# Fitting a helical minibinder to a universal stress protein

An exposed protein surface that mixes oily side chains with charged ones poses a chemical problem: a binder must displace water from it without leaving polar groups buried and unpartnered. The target here, a universal stress protein family member from Plesiomonas, presents such a surface to a 64-residue minibinder. Every structure and every effect on binding described here comes from computation, not experiment.

Target sequence: MFQRILVPIDLNECDVIDRTMQMAVEQVRLSGGELHLVHVLPVIHVAIVSNFFPPDATARMRESSEQRLQQLQAQYVPSDIRCHRHVAEGKTYEAIIDVAVAQGCDLIMMPSQERSQLDRVMLGSVAEKVVAYSPVHVLVIKPDSDSE

Starting binder: NEEFKKILRKMAKVIKKYYKDEDELLDGYIYAYRMAIKFYFGGEAKELLSAKELFELFEEVKKE

Predicted structure:
Amino acid sequence: MFQRILVPIDLNECDVIDRTMQMAVEQVRLSGGELHLVHVLPVIHVAIVSNFFPPDATARMRESSEQRLQQLQAQYVPSDIRCHRHVAEGKTYEAIIDVAVAQGCDLIMMPSQERSQLDRVMLGSVAEKVVAYSPVHVLVIKPDSDSE
Amino acid sequence: NEEFKKILRKMAKVIKKYYKDEDELLDGYIYAYRMAIKFYFGGEAKELLSAKELFELFEEVKKE
């Protein structure tokens, strides 16, 4: 059973988070383990285009992300389950892996999102790189597909 | 909206100069789009450009 499960969360895309969160909660309830929620701020991109945004854009993004993660924790994670929130910075797939390793996670549980064309390009790349480079087990949560 | 496209195009040009890897370049372009929505248009205007329009804009920037 997995004891320390990391769930990467794209705060701009919430269609599939219900299922991933429910499965993650169920797994740690069975194992007696704990959850780690992570959102990655791509601050290297912010530094590159900083002149186009308010000077405190990164700080505002970090604060907003923490508040949103707290809301998701309150919504999905029962109070009897130990849960840690992380707002990390950097390349998304690298930061996900780095948090998983630093926190001693034994599983990364990632959504496989229903895709707009834009999201297919973004999220497919992240999941593929996490699977390719993670030293920690990765479980990709597929959308429901029970026709055929 | 032409003003949104103008801002996004300028950001994409800066991003193009910085990244050489196609995955990083595309990630940066999409990030610029999401940031522009968040800070210039309130974060609730989810579809200011279609996916086709967005990729056409990025292709124009790549050709420069």

Each candidate is made from the parent sequence, meaning the best design so far. Mutations always refer to the binder.

## The central helix and its flanking loops

Carrying M35Q, the binder is predicted to bind less well than the starting sequence. The mutation puts a polar amide in helix 2, but neither version has a reliable placement on the target, so contacts cannot explain the decline. The methionine stays.

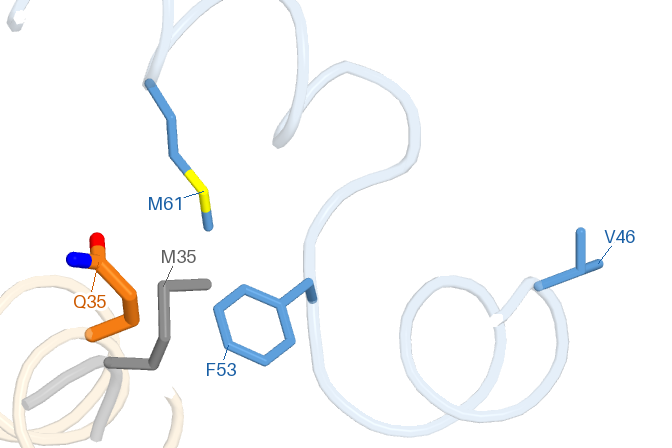
M35Q, with the old side chain in gray, the new one in orange, and target Val46, Phe53 and Met61 in blue. Dashes in these pictures mark polar contacts in a single prediction; only those that persist from model to model count as bonds in the text.

Relative to the parent sequence, K10E, E24Y and G28L together are predicted to favor complex formation. A defined pose emerges, with binder Glu10 against target Phe52 and binder Leu28 against target Pro42 and Ile44. Binder Tyr24 lies on the target's Pro42, Gly90 and Lys91 and hydrogen-bonds to its Val43 backbone. Added nonpolar surface and a steadier helix may both help. All three mutations are kept, and share the credit.

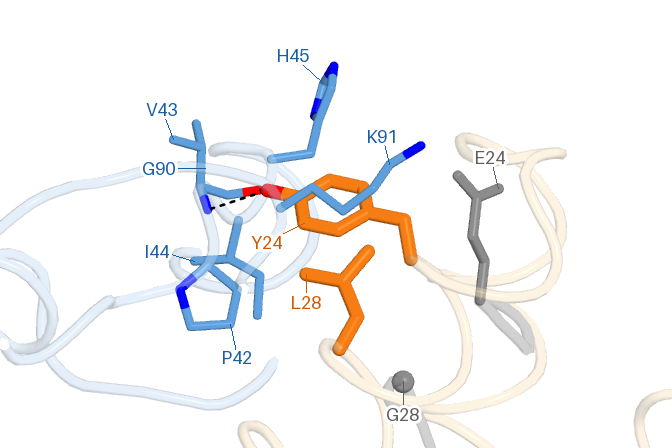
E24Y and G28L beside target Pro42, Val43, Ile44, Gly90 and Lys91.

For Y31W with A36F, the prediction is binding on par with the parent. In helix 2, Phe36 rests on target Phe53, which alanine only grazed. Binder Trp31 keeps the tyrosine's contacts with target Pro42 and Ile44 but loses Leu41 and Met61. Gain and loss may cancel, and neither mutation is kept.

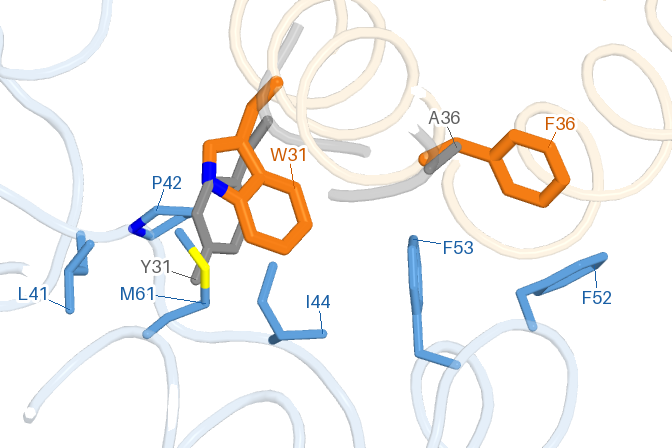
Y31W and A36F among target Leu41, Pro42, Ile44, Phe53 and Met61.

Once D23F is introduced, binding is expected to decrease. In the binder's first loop, Asp23 forms a salt bridge with target Lys129. Phenylalanine cannot pair with a charge, which may be why this candidate has no dependable pose. The aspartate stays.

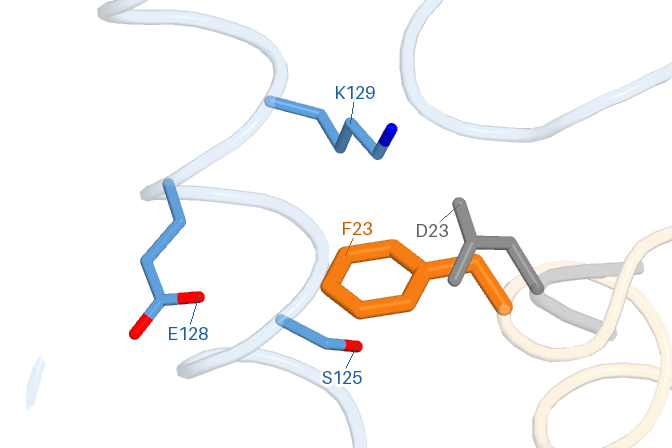
D23F near target Ser125, Glu128 and Lys129.

The next candidate combines E10W, D21W and Y40E, and predicted binding declines steeply. In the parent, Glu10 touches target Phe52, Asp21 pairs with target Lys91, and Tyr40 meets target Phe53 while hydrogen-bonding to the Phe52 backbone. The candidate cannot be placed reliably, and no single mutation can be blamed. All are discarded.

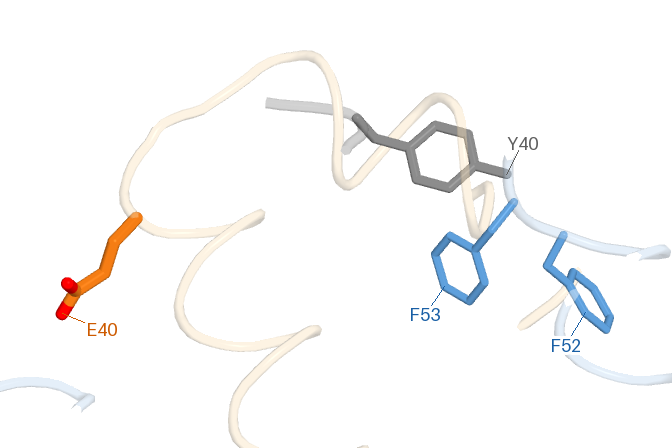
Y40E, laid onto the earlier design's pose, beside target Phe52 and Phe53.

Carrying R34N, E44Q and F55L, the binder is about unchanged in predicted binding. Its Asn34 hydrogen-bonds to target Asn12, giving up arginine's salt bridges to target Asp10 and Asp119. Binder position 55 trades target Val121 for Gln117 while keeping Leu118, and binder position 44 makes no lasting contact either way. Exposed salt bridges often contribute little because water competes for the charges, which might apply here. The parent is retained.

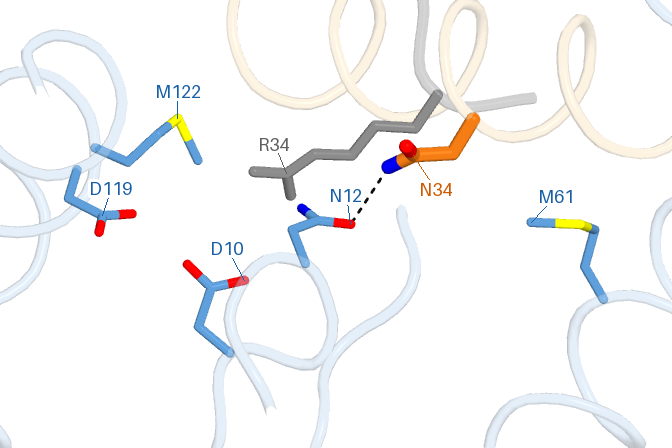
R34N near target Asp10, Asn12 and Asp119.

## Opposite the target's phenylalanine pair

Relative to the parent, M11L seems in the model to favor complex formation, and it is adopted. In helix 1, leucine keeps methionine's contacts with target Phe52 and Phe53 and adds Val49, while neighboring contacts rearrange. A branched, less flexible side chain plausibly settles onto this oily patch at a lower entropic cost.

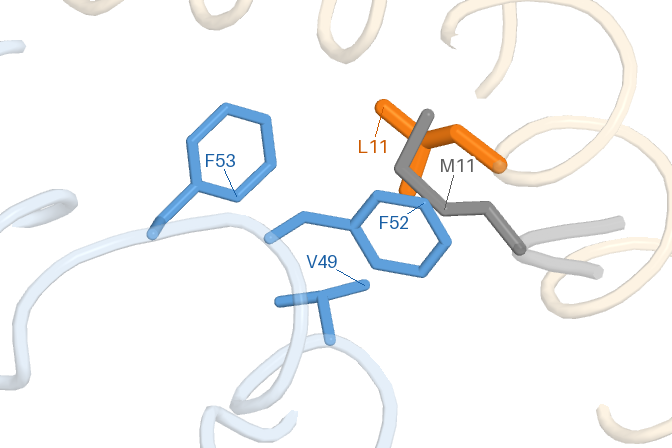
M11L beside target Val49, Phe52 and Phe53.

With I7F and A32L in place, binding is expected to increase. Both old side chains only brush the target. Now the pose shifts, binder Phe7 meets target Phe52, and binder Leu32 reaches target Ile44, Ile48 and Phe53, although binder Leu11 loses target Val49 and Phe53. The larger side chains probably fill spare room, and both are carried forward.

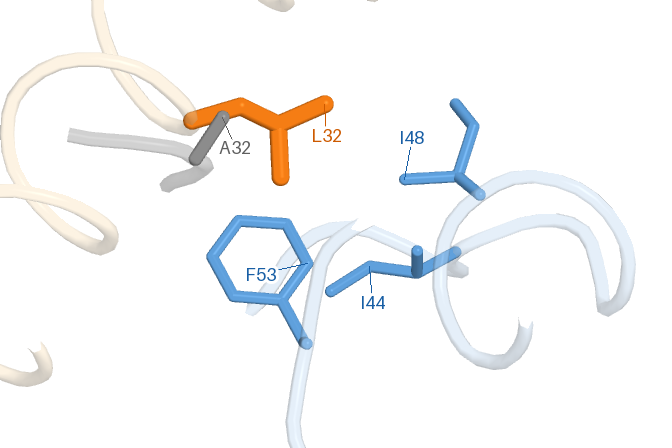
A32L with target Ile44, Ile48 and Phe53.

## Across the binder's contact face

The mutations E10Y and I30D come next, and the predicted outcome is a large decline. Binder position 10 touches target Phe52 either way. In helix 2, however, Ile30 nestles against target Leu118, Val121 and Met122, whereas aspartate hydrogen-bonds to target Asn12 in a shifted pose. Losing this hydrophobic cover is the likelier cause, though it is not tested alone. Both are dropped.

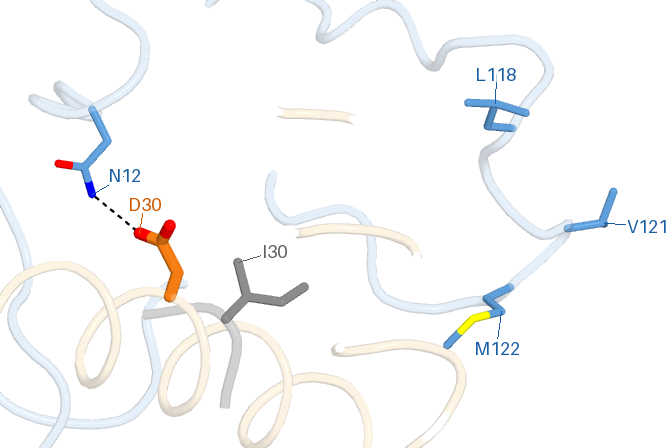
I30D near target Asn12, Leu118, Val121 and Met122.

Carrying F7T and Y33A, the binder is strongly impaired in modelled binding. Its Thr7 still touches target Phe52, but offers less surface than a ring, and its Ala33 loses the tyrosine's contact with target Leu118. Either loss of bulk could matter, and the parent keeps both aromatic residues.

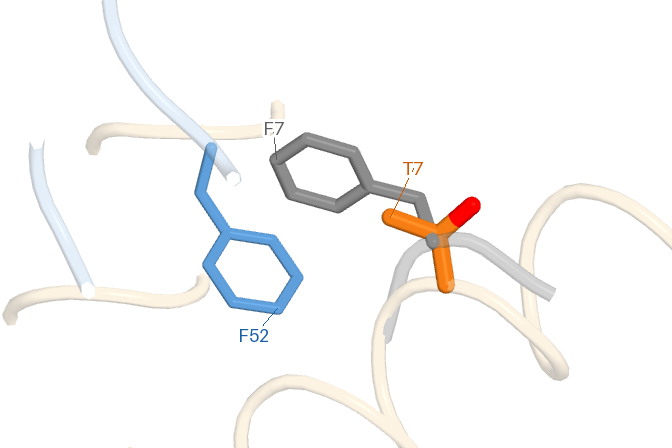
F7T beside target Phe52.

Relative to the parent, Y24E with E47K is predicted to disfavor the complex. Binder Tyr24 leans on target Lys91, which glutamate scarcely reaches despite its opposite charge. In the second loop, Lys47 loses a marginal contact with target Leu118. Complementary charges need suitable geometry to pair, and that appears to be missing. Neither mutation is kept.

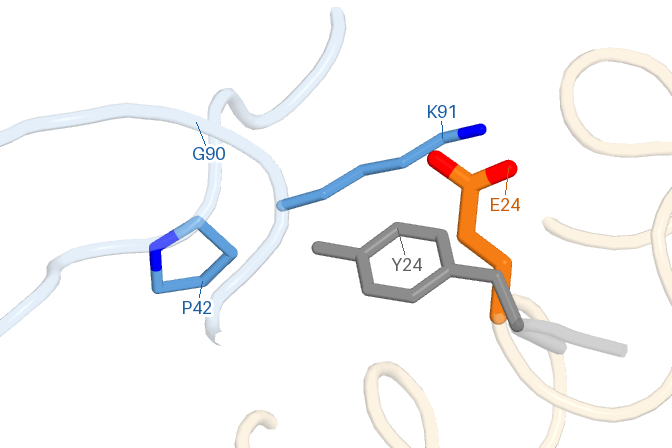
Y24E near target Pro42, Gly90 and Lys91.

For Y24E paired with I30M, the prediction is much looser binding than the parent's. Binder Glu24 again only skims target Lys91, while binder Met30 keeps target Met122 but loses Leu118 and Val121. The steeper fall than in the previous candidate suggests that isoleucine's shape matters as well as its hydrophobicity. The parent stands.

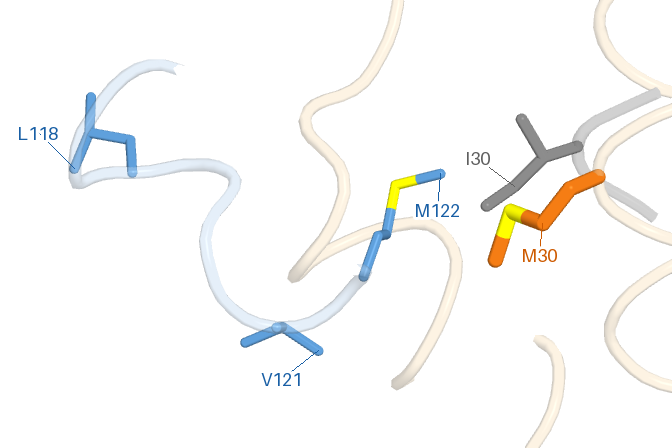
I30M with target Leu118, Val121 and Met122.

Once V14F and D27H are introduced, binding is expected to increase. In helix 1, Phe14 covers target Asn51 and Phe52, where valine touched Ala47, Ile48 and Phe52. In helix 2, His27 exchanges aspartate's hydrogen bond to target Ser125 for one to Thr92 and also rests on target Met122. A polar ring may suit this mixed surface, though the two effects are not separated. Both join the parent sequence.

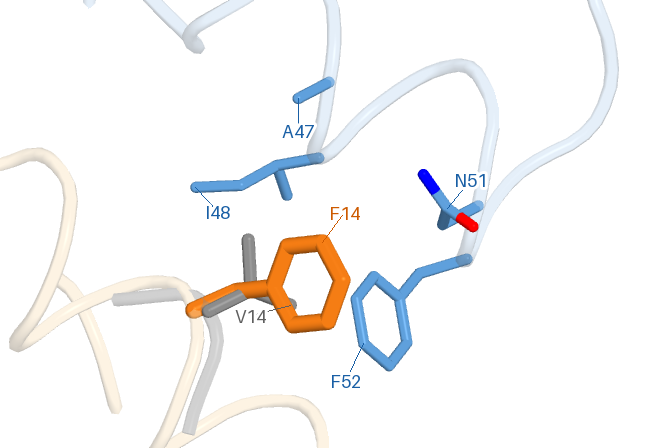
V14F among target Ala47, Ile48, Asn51 and Phe52.

## Helix 3 and the interface rim

The next mutation is A51K, and predicted binding declines. In helix 3, Ala51 sits against target Gln117 and Leu118. Lysine instead forms salt bridges with target Glu13 and Asp119, but approaches the like charge of target Arg115. Repulsion and lost packing apparently outweigh the new ion pairs, so alanine stays.

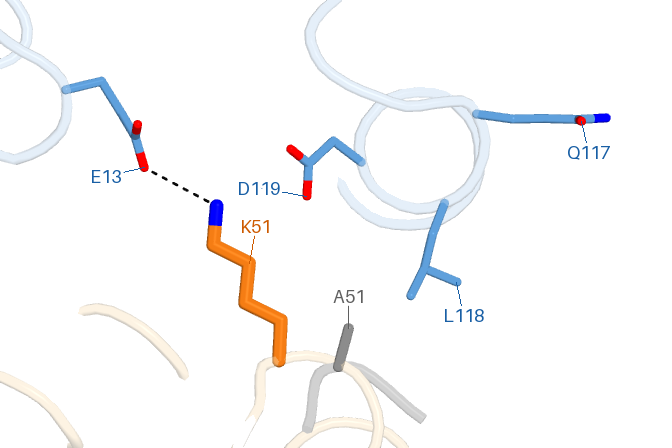
A51K near target Glu13, Gln117, Leu118 and Asp119.

Carrying Y24Q and L28D, the binder is predicted to be severely impaired. Its Gln24 leaves target Lys91 and hardly reaches Thr92, while its Asp28 nearly loses leucine's contact with target Pro42. A carboxylate is costly to strip of water beside a nonpolar ring, which may contribute. The pair is set aside.

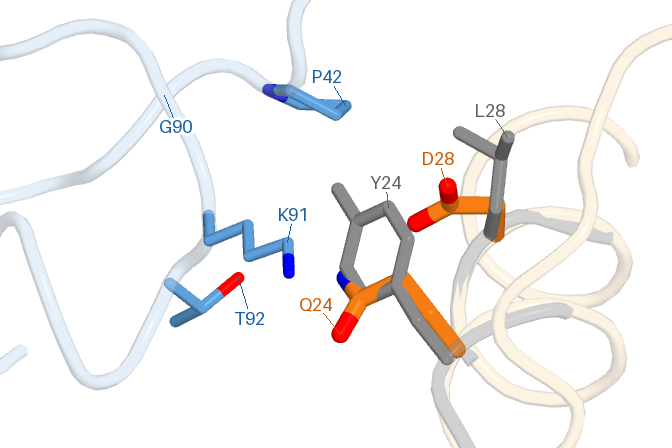
Y24Q and L28D near target Pro42, Lys91 and Thr92.

Relative to the same parent, Y24Q alone is computed to favor complex formation, and it is kept. In place of tyrosine's contact with target Lys91, glutamine lies against target Tyr93 and hydrogen-bonds to the target's Ser125 backbone, a plausible source of the gain. Binder Asp23 also takes over from Asp21 in pairing with target Lys91. This result points to L28D as the cause of the previous decline.

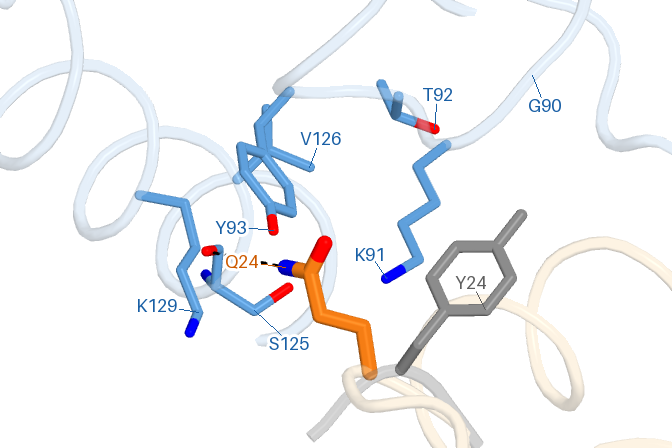
Y24Q among target Lys91, Tyr93, Ser125 and Lys129.

For K46S with L57I, the prediction is much looser binding. Neither position, in the second loop and helix 3 respectively, has a persistent target contact before or after. Some distant contacts disappear, including that of binder Gln24 with target Tyr93, but the local contacts do not explain the result. Both mutations are dropped.

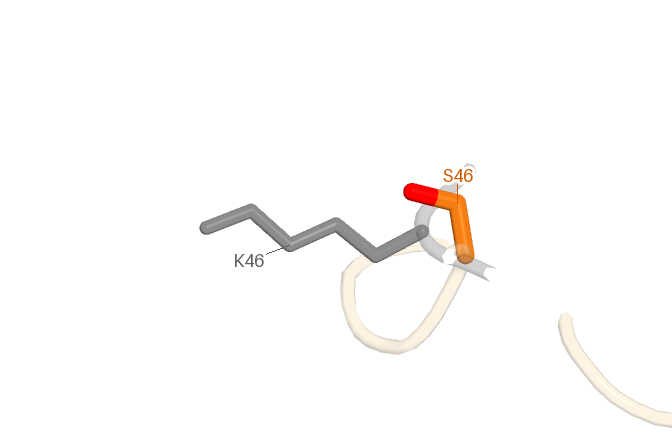
K46S, with no target residue close enough to be drawn.

With Y40L in place, binding is expected to fall sharply. At the end of helix 2, leucine keeps the contact with target Phe53 and adds Pro54, but cannot reproduce tyrosine's hydrogen bond to the target's Phe52 backbone. Binder Gln24 also loses its contacts. The hydrogen bond may help position the whole binder, and tyrosine stays.

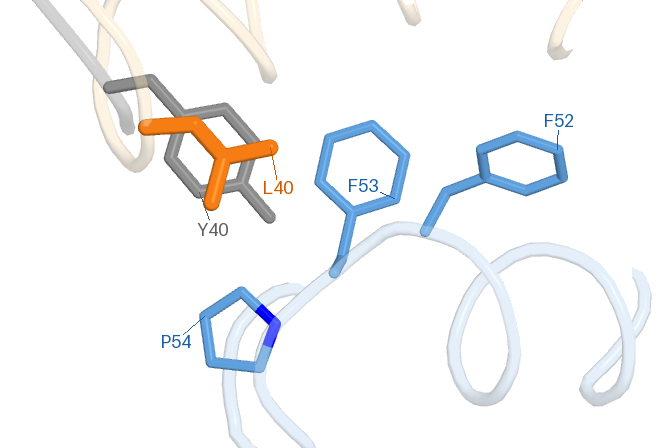
Y40L beside target Phe52, Phe53 and Pro54.

## The whole interface

The best design carries I7F, K10E, M11L, V14F, E24Q, D27H, G28L and A32L. It is predicted to bind far better than the start, with a confidently modelled interface.

Final binder: NEEFKKFLRELAKFIKKYYKDEDQLLHLYIYLYRMAIKFYFGGEAKELLSAKELFELFEEVKKE

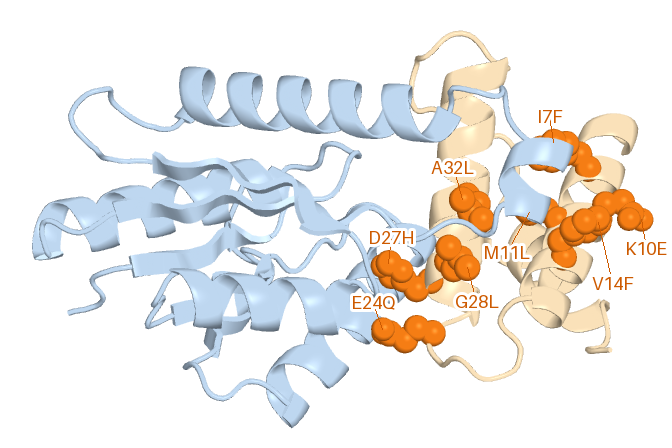
The final complex, with the target in pale blue, the binder in pale orange, and side chains that differ from the start as orange spheres.

The predictions favor hydrophobic cover over two target regions. Along the target stretch from Pro42 to Met61, they favor aromatic or large aliphatic side chains, supplied by binder Phe7, Leu11, Phe14, Leu28, Tyr31, Leu32, Met35 and Phe39. Around target Leu118, Val121 and Met122, they favor the binder's branched Ile30, supported by Tyr33, His27 and a small Ala51.

At the rim, they favor well-placed polar groups: binder Asp23 pairing with target Lys91 and Lys129, and binder Gln24 and Tyr40 hydrogen-bonding to the target backbone. They argue against aspartate at binder positions 28 and 30, glutamate at 24, glutamine at 35 and lysine at 51, although several of these are tested only in combination. They also caution against assuming that binder residues away from the contact surface are free to change.